Antibody variants against filamentous hemagglutinin from Pasteurellaceae

Target sequence: MSTGAENIALYPKLKEQLAIENLHNVVTKNPVLEHAAFGKGNLTINGIFSRQEVDRLAQEWVGNGAIRNSDGGLTSADGTRRYRPAKNKSNSPYAITGVQANFERITQTYDKNKGKYIEKSESNLHFNVKE

Starting Fv, numbered sequentially along each chain: VH: EVQLQESGPSLVKPSQTLSLTCSVTGDSTSYYEWSWIRKFPGNKLEYMGYIDHDGGTLYHPSLKSRISITRDTSKNQYYLQLNSVTTEDTATYYCASSFIRVWGAGTTVTVSS VL: DIVLTQSPATLSVTPGDSVSLSCRASQSVDNNLHWYQQKSHESPRLLIKYASFRNSGIPSRFSGSGSGTDFTLSINSVETEDFGMYFCQQDANQLYTFGGGTKLEIK

Modelled complex:
Amino acid sequence: MSTGAENIALYPKLKEQLAIENLHNVVTKNPVLEHAAFGKGNLTINGIFSRQEVDRLAQEWVGNGAIRNSDGGLTSADGTRRYRPAKNKSNSPYAITGVQANFERITQTYDKNKGKYIEKSESNLHFNVKE
Amino acid sequence: EVQLQESGPSLVKPSQTLSLTCSVTGDSTSYYEWSWIRKFPGNKLEYMGYIDHDGGTLYHPSLKSRISITRDTSKNQYYLQLNSVTTEDTATYYCASSFIRVWGAGTTVTVSS
Amino acid sequence: DIVLTQSPATLSVTPGDSVSLSCRASQSVDNNLHWYQQKSHESPRLLIKYASFRNSGIPSRFSGSGSGTDFTLSINSVETEDFGMYFCQQDANQLYTFGGGTKLEIK
């Protein structure tokens, strides 16, 4: 386990391949997350979901070792998958219940102009949530 | 593994209603979305619409006045009804799973007198 | 509606040739562009999802590239079982659309 993690840190190409394999595994178990895993941009999944369903999907999305964020959401151990809990979205035309939760795929990209890594949200899948 | 199979008539007369059944195995029609697509003579594909897990539907605008998609979760089936058909509705009809990744075998329907 | 334009309409090749099929979108679909193969008397089969990700079980001779409005499906060393129709499809919005298809046929 630890030697595998250390090898991933030393071999960026392998790290990328393992991250993609993790996304495939998540989608195999949870097809509804396919757009979060492989898509780009802001997307709204069809349908209305209970909070219990979304909570289960959030755990599947972020996986073991996730960190609880200050907003009550979760970020995966490797920092590439983020869940934001259901929030009132009354100003969004896609928030048909007024309450949405978010499943994000995130990358860290070195910005040469700023001389630092910046976070980019690659995909942001929205779920309409009911009580 | 998800499998889908269309069934219904192969010949329908103009002005009648086309009714098709999609039988699903390996997944439940109570979850996600389930689609109908058709392929015209000449290989043009048209997405017709879907039914989602709560029974909500989305229909192609050109079909909205004539189409109905419904579901019977106890039979794990969903249905296409297309009213007032013309010869221009002659096509191979496919049902498909969420995000149209898995397709049924297709059923060819001819609209003719 | 997002219009997908495929070119060429027909591509005649000998087995062993390598080919590229084009799909162009009328507006950006980001990477929400998928490729299907349909052989005679079969249902469509998903080849490539999200522009570049090979679906499970698809041979490595198939690859996809592009983003935004310009997309390419490449087949390295076409095999006899590869002849048939190829469609691109977008799901960047809820009104999914398909390209007109490219027929890959034996020369």

All structures and outcomes described here were computed, and none was measured.

1. The first mutant combined VH D52→H and VH L58→Y, and was expected to enhance affinity. In CDR-H2, D52 had rested against target G47. The histidine kept that contact, added packing on target N46 and F49, and hydrogen-bonded to the N46 backbone, although VL Q94 lost its bond to N46. Position 58 made no lasting contact as either residue, which suggested that histidine contributed more. Both changes entered the working design.

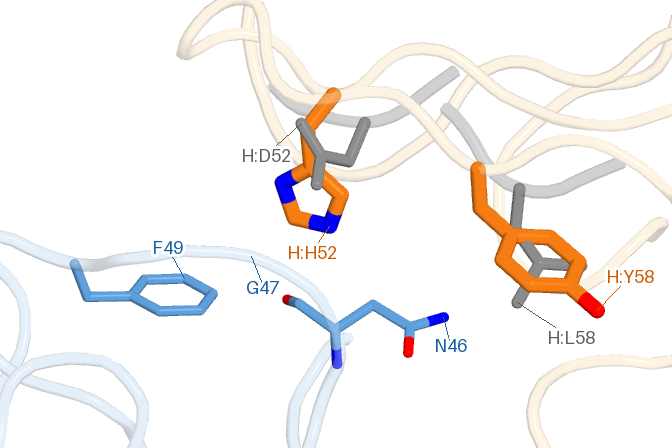
VH D52→H and L58→Y with target N46, G47 and F49, showing old side chains in gray, new ones in orange and target residues in blue. Each close-up shows one of several predicted models, with close polar atoms joined by dashes; only those that persist from model to model count as bonds in the text.

2. VH Y32→W left predicted binding about the same. This CDR-H1 tyrosine had lain against target V32, and the larger indole also covered target N30 and P31. The wider contact brought no evident benefit, and tyrosine was retained.

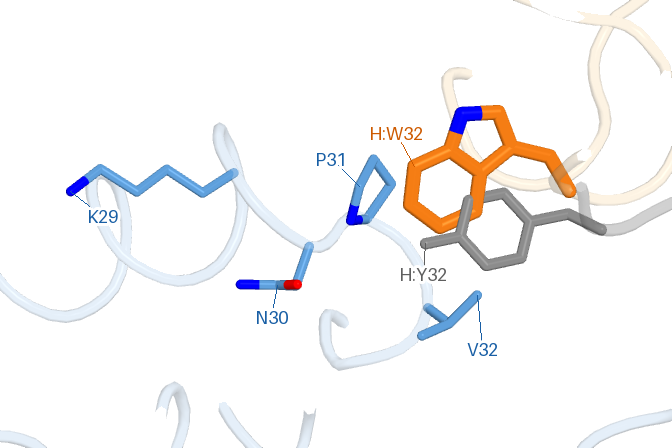
VH Y32→W beside target K29, N30, P31 and V32.

3. With VL F53→Y, the model found binding about as likely as before. Either ring packed against target F38 from CDR-L2, and the added hydroxyl found no hydrogen-bonding partner on the target. The change was set aside.

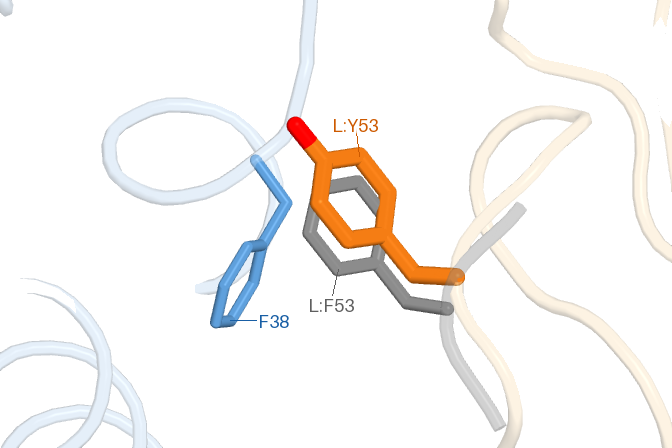
VL F53→Y beside target F38.

4. The mutant carrying VH Y32→F and VL N32→R was expected to be a stronger binder. The phenylalanine kept the contact with target V32 and added F49. In CDR-L1, arginine preserved the asparagine's hydrogen bond to target H35, packed on H35 and L43, and bonded to the backbone of target K40. Its length and multiple donors plausibly suited this site. VH F99 and VL Y50 also gained contacts with H35. The two changes, whose effects were not separated, joined the working design.

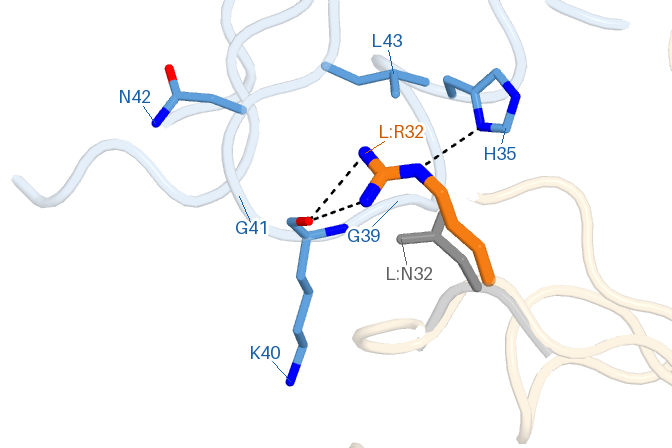
VL N32→R with target H35, K40, L43 and neighboring residues.

5. Predicted binding was much weaker after VH R101→H and VL D30→Y. In CDR-H3, R101 had formed a salt bridge with target E34, which the shorter, mostly uncharged histidine only grazed. The antibody adopted a different pose, with VL position 30 brushing target E16 instead of K40. Loss of the charge pair was a plausible cause, though the tyrosine may have contributed. Neither change was kept.

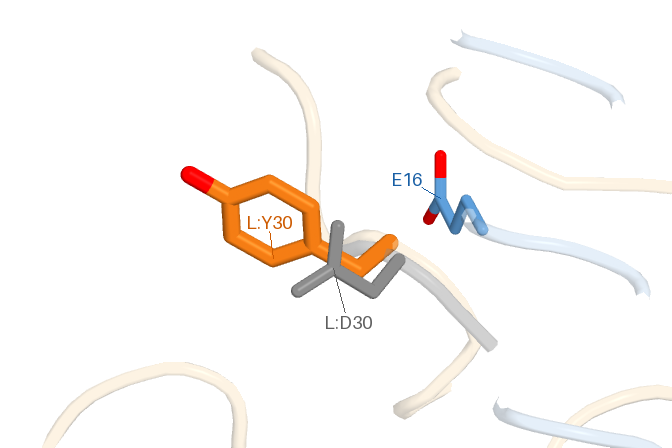
VL D30→Y near target E16, with the old binder superimposed on the new pose.

6. VL Y50→Q together with VL F53→Y made the antibody far less likely to bind, by the model. In CDR-L2, Y50 had hydrogen-bonded to target E34 and H35 while packing against them, F38 and G39. The mutant could not be placed reliably, so its contacts were unknown. Since F53→Y had been neutral in an earlier background, suspicion fell on glutamine, which can hydrogen-bond but lacks a broad ring. The pair was discarded.

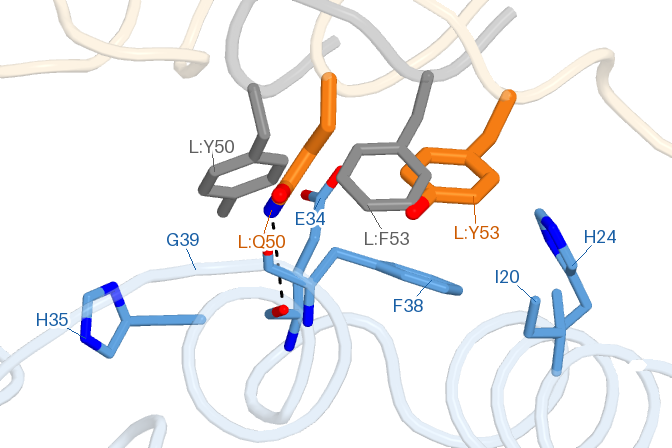
VL Y50→Q and F53→Y with target residues including E34, H35, F38 and G39.

7. Introducing VH D54→W and VL R32→W was expected to reduce affinity sharply. In CDR-H2, W54 kept the aspartate's bond to the target I48 backbone, packed on I48, F49 and S50, and bonded to target E53. VL W32 retained contact with target K40 and L43 and added G39 and N42, but lost H35. That loss may have outweighed the new packing, although either bulky ring could have been responsible. The working design stayed as it was.

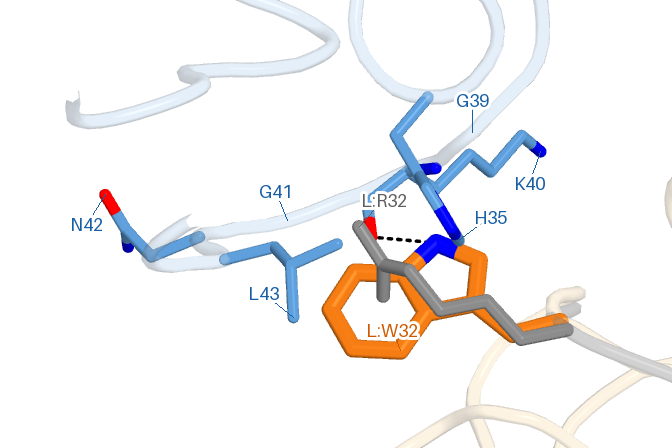
VL R32→W with target H35, G39, K40, N42 and L43.

8. VH F32→W was expected to have little effect on affinity. Tryptophan added target P31 to the phenylalanine's contacts with V32 and F49. As in mutant 2, a larger ring seemed to offer no advantage, and it was not adopted.

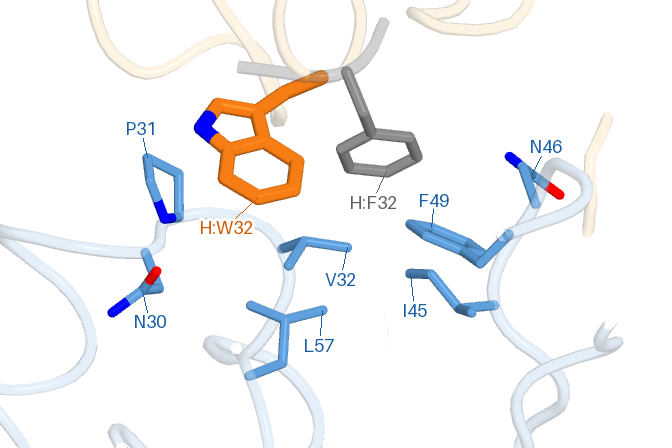
VH F32→W with target residues including P31, V32 and F49.

9. The reversion VH H52→D was expected to give a much weaker binder. Histidine had packed on target N46 and G47, whereas aspartate held no lasting contact. Nearby, VH H53 exchanged its bond to target E53 for one to the I48 backbone, and VH S30 and Y31 lost their contacts with target K29 and P31. This single change supported the value of histidine over aspartate, perhaps because a carboxylate is costly to bury against a largely uncharged loop. Histidine stayed.

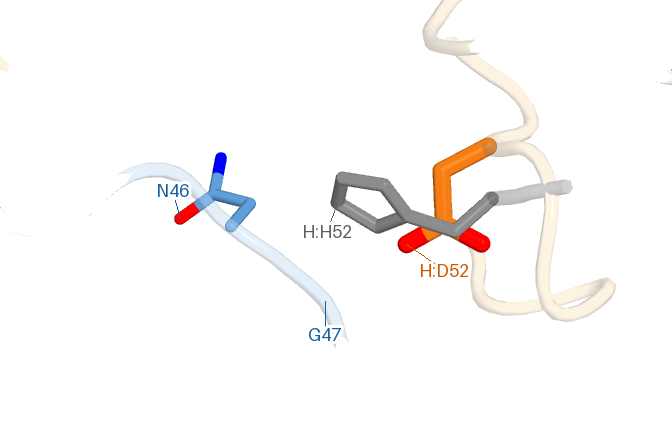
VH H52→D beside target N46 and G47.

10. For VH D54→S with VH R101→P, predicted binding was far weaker. Serine lost the hydrogen bond to the target I48 backbone, and proline abolished the salt bridge to target E34. VL Y50 also lost its bond to E34, and new packing there by VH I100 apparently did not compensate. The result echoed mutant 5, but again R101 had not been changed alone. Both changes were dropped.

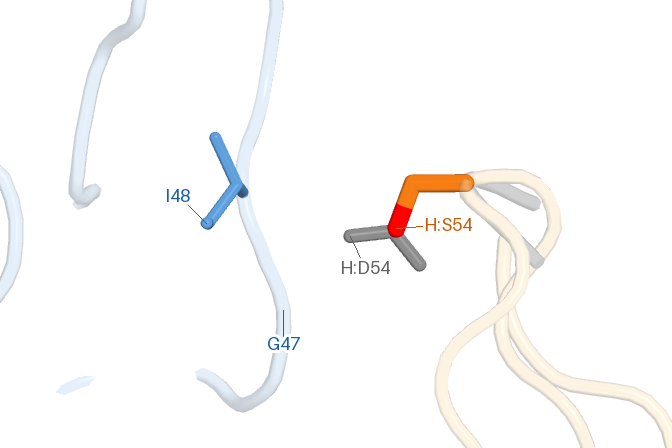
VH D54→S beside target G47 and I48.

11. Pairing VH H52→S with VL Q94→Y produced no clear shift in predicted binding. Serine only skimmed target G47, while the tyrosine in CDR-L3 packed on target N46, which glutamine had scarcely reached. Tyrosine may have offset the lost histidine contact, or a small neutral residue may have been easier to accommodate than aspartate. The pair was not carried forward.

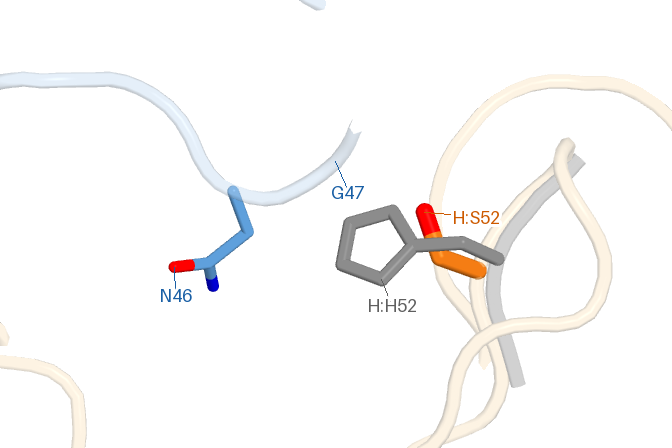
VH H52→S beside target N46 and G47.

12. VL F53→L made binding more likely, by the model. Leucine packed on target F38 as phenylalanine had, while VH S30 lost its bond to the target K29 backbone and VH F32 lost contact with target F49. The contacts did not explain the gain, though leucine may have fitted F38 more closely. This mutant became the working design.

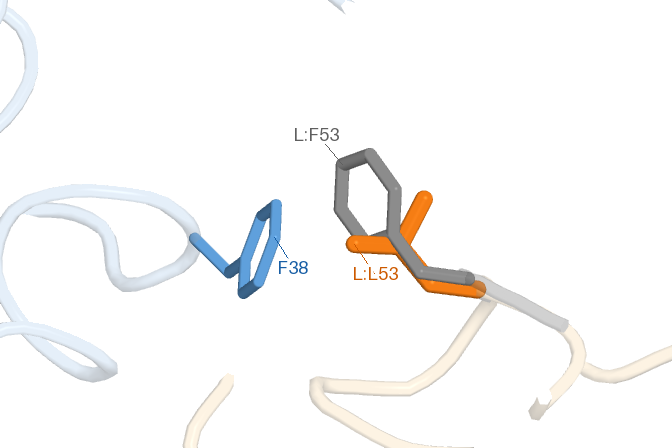
VL F53→L beside target F38.

13. The VL Q94→N mutant was expected to bind about as well as the working design. Asparagine packed on target N46 and hydrogen-bonded to it and to the target T44 backbone, but VL Y96 lost its own bond to N46. The gains and loss may have cancelled, and glutamine remained.

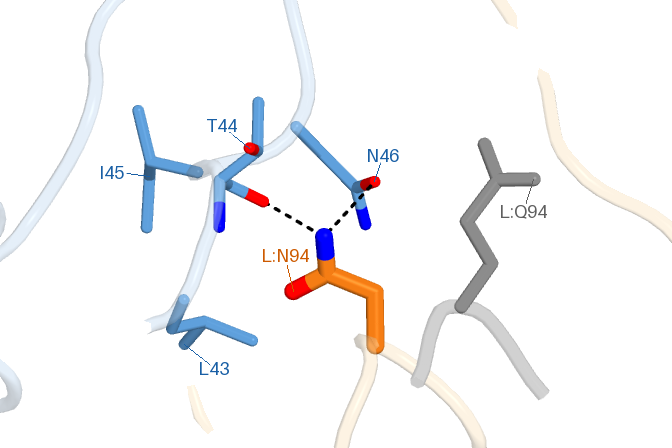
VL Q94→N with target L43, T44, I45 and N46.

14. VL L53→V was expected to reduce affinity greatly. Valine still touched target F38, but contacts shifted elsewhere: VH Y50 replaced VH E33 in bonding to target N46, VH H53 lost target E53, and VH F99 lost target H35. The short, β-branched side chain may have seated the antibody differently than leucine or the aromatic rings had. Leucine was retained.

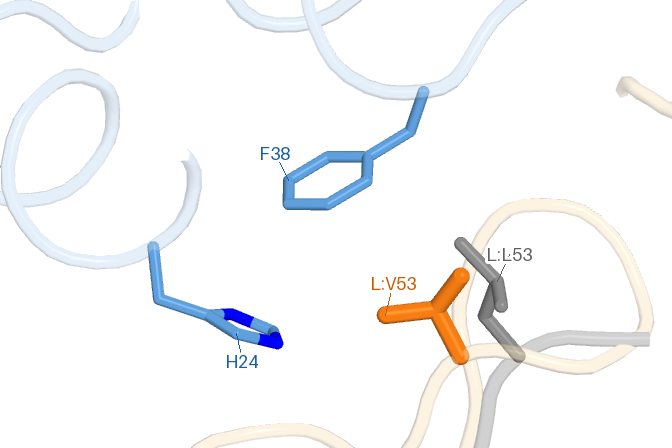
VL L53→V with target H24 and F38.

Mutant 12 was the best design overall, with a confidently modelled interface and far stronger predicted binding than the starting Fv. It carried VH Y32→F, D52→H and L58→Y, and VL N32→R and F53→L.

Final sequence: VH: EVQLQESGPSLVKPSQTLSLTCSVTGDSTSYFEWSWIRKFPGNKLEYMGYIHHDGGTYYHPSLKSRISITRDTSKNQYYLQLNSVTTEDTATYYCASSFIRVWGAGTTVTVSS VL: DIVLTQSPATLSVTPGDSVSLSCRASQSVDNRLHWYQQKSHESPRLLIKYASLRNSGIPSRFSGSGSGTDFTLSINSVETEDFGMYFCQQDANQLYTFGGGTKLEIK

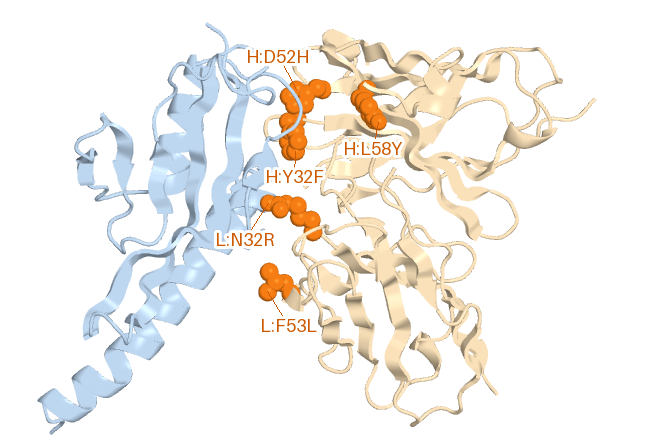
The final complex, with the target in pale blue, the binder in pale orange and side chains that differ from the start as orange spheres.

The predictions favored a binder that engaged both a target helix and the loops following it. On the helix, target E34 was met by the positive charge of VH R101, and H35 by the long hydrogen-bond donor VL R32. The rings of VL Y50 and VH F99 packed on both, with the tyrosine also supplying hydrogen bonds. Against target F38, leucine was preferred at VL 53, ahead of phenylalanine or tyrosine. Near target V32, the aromatic residues tried at VH 32 all served, with no advantage for tryptophan.

Along target N46 to F49, the model favored histidine at VH 52, supported by hydrogen bonds from VH E33 and VL Y96 to N46 and from VH D54 to the I48 backbone. The clearest things to avoid were aspartate at VH 52 and valine at VL 53. Replacing VH R101, VH D54, VL Y50 or VL R32 also appeared risky, although each was replaced only alongside another change.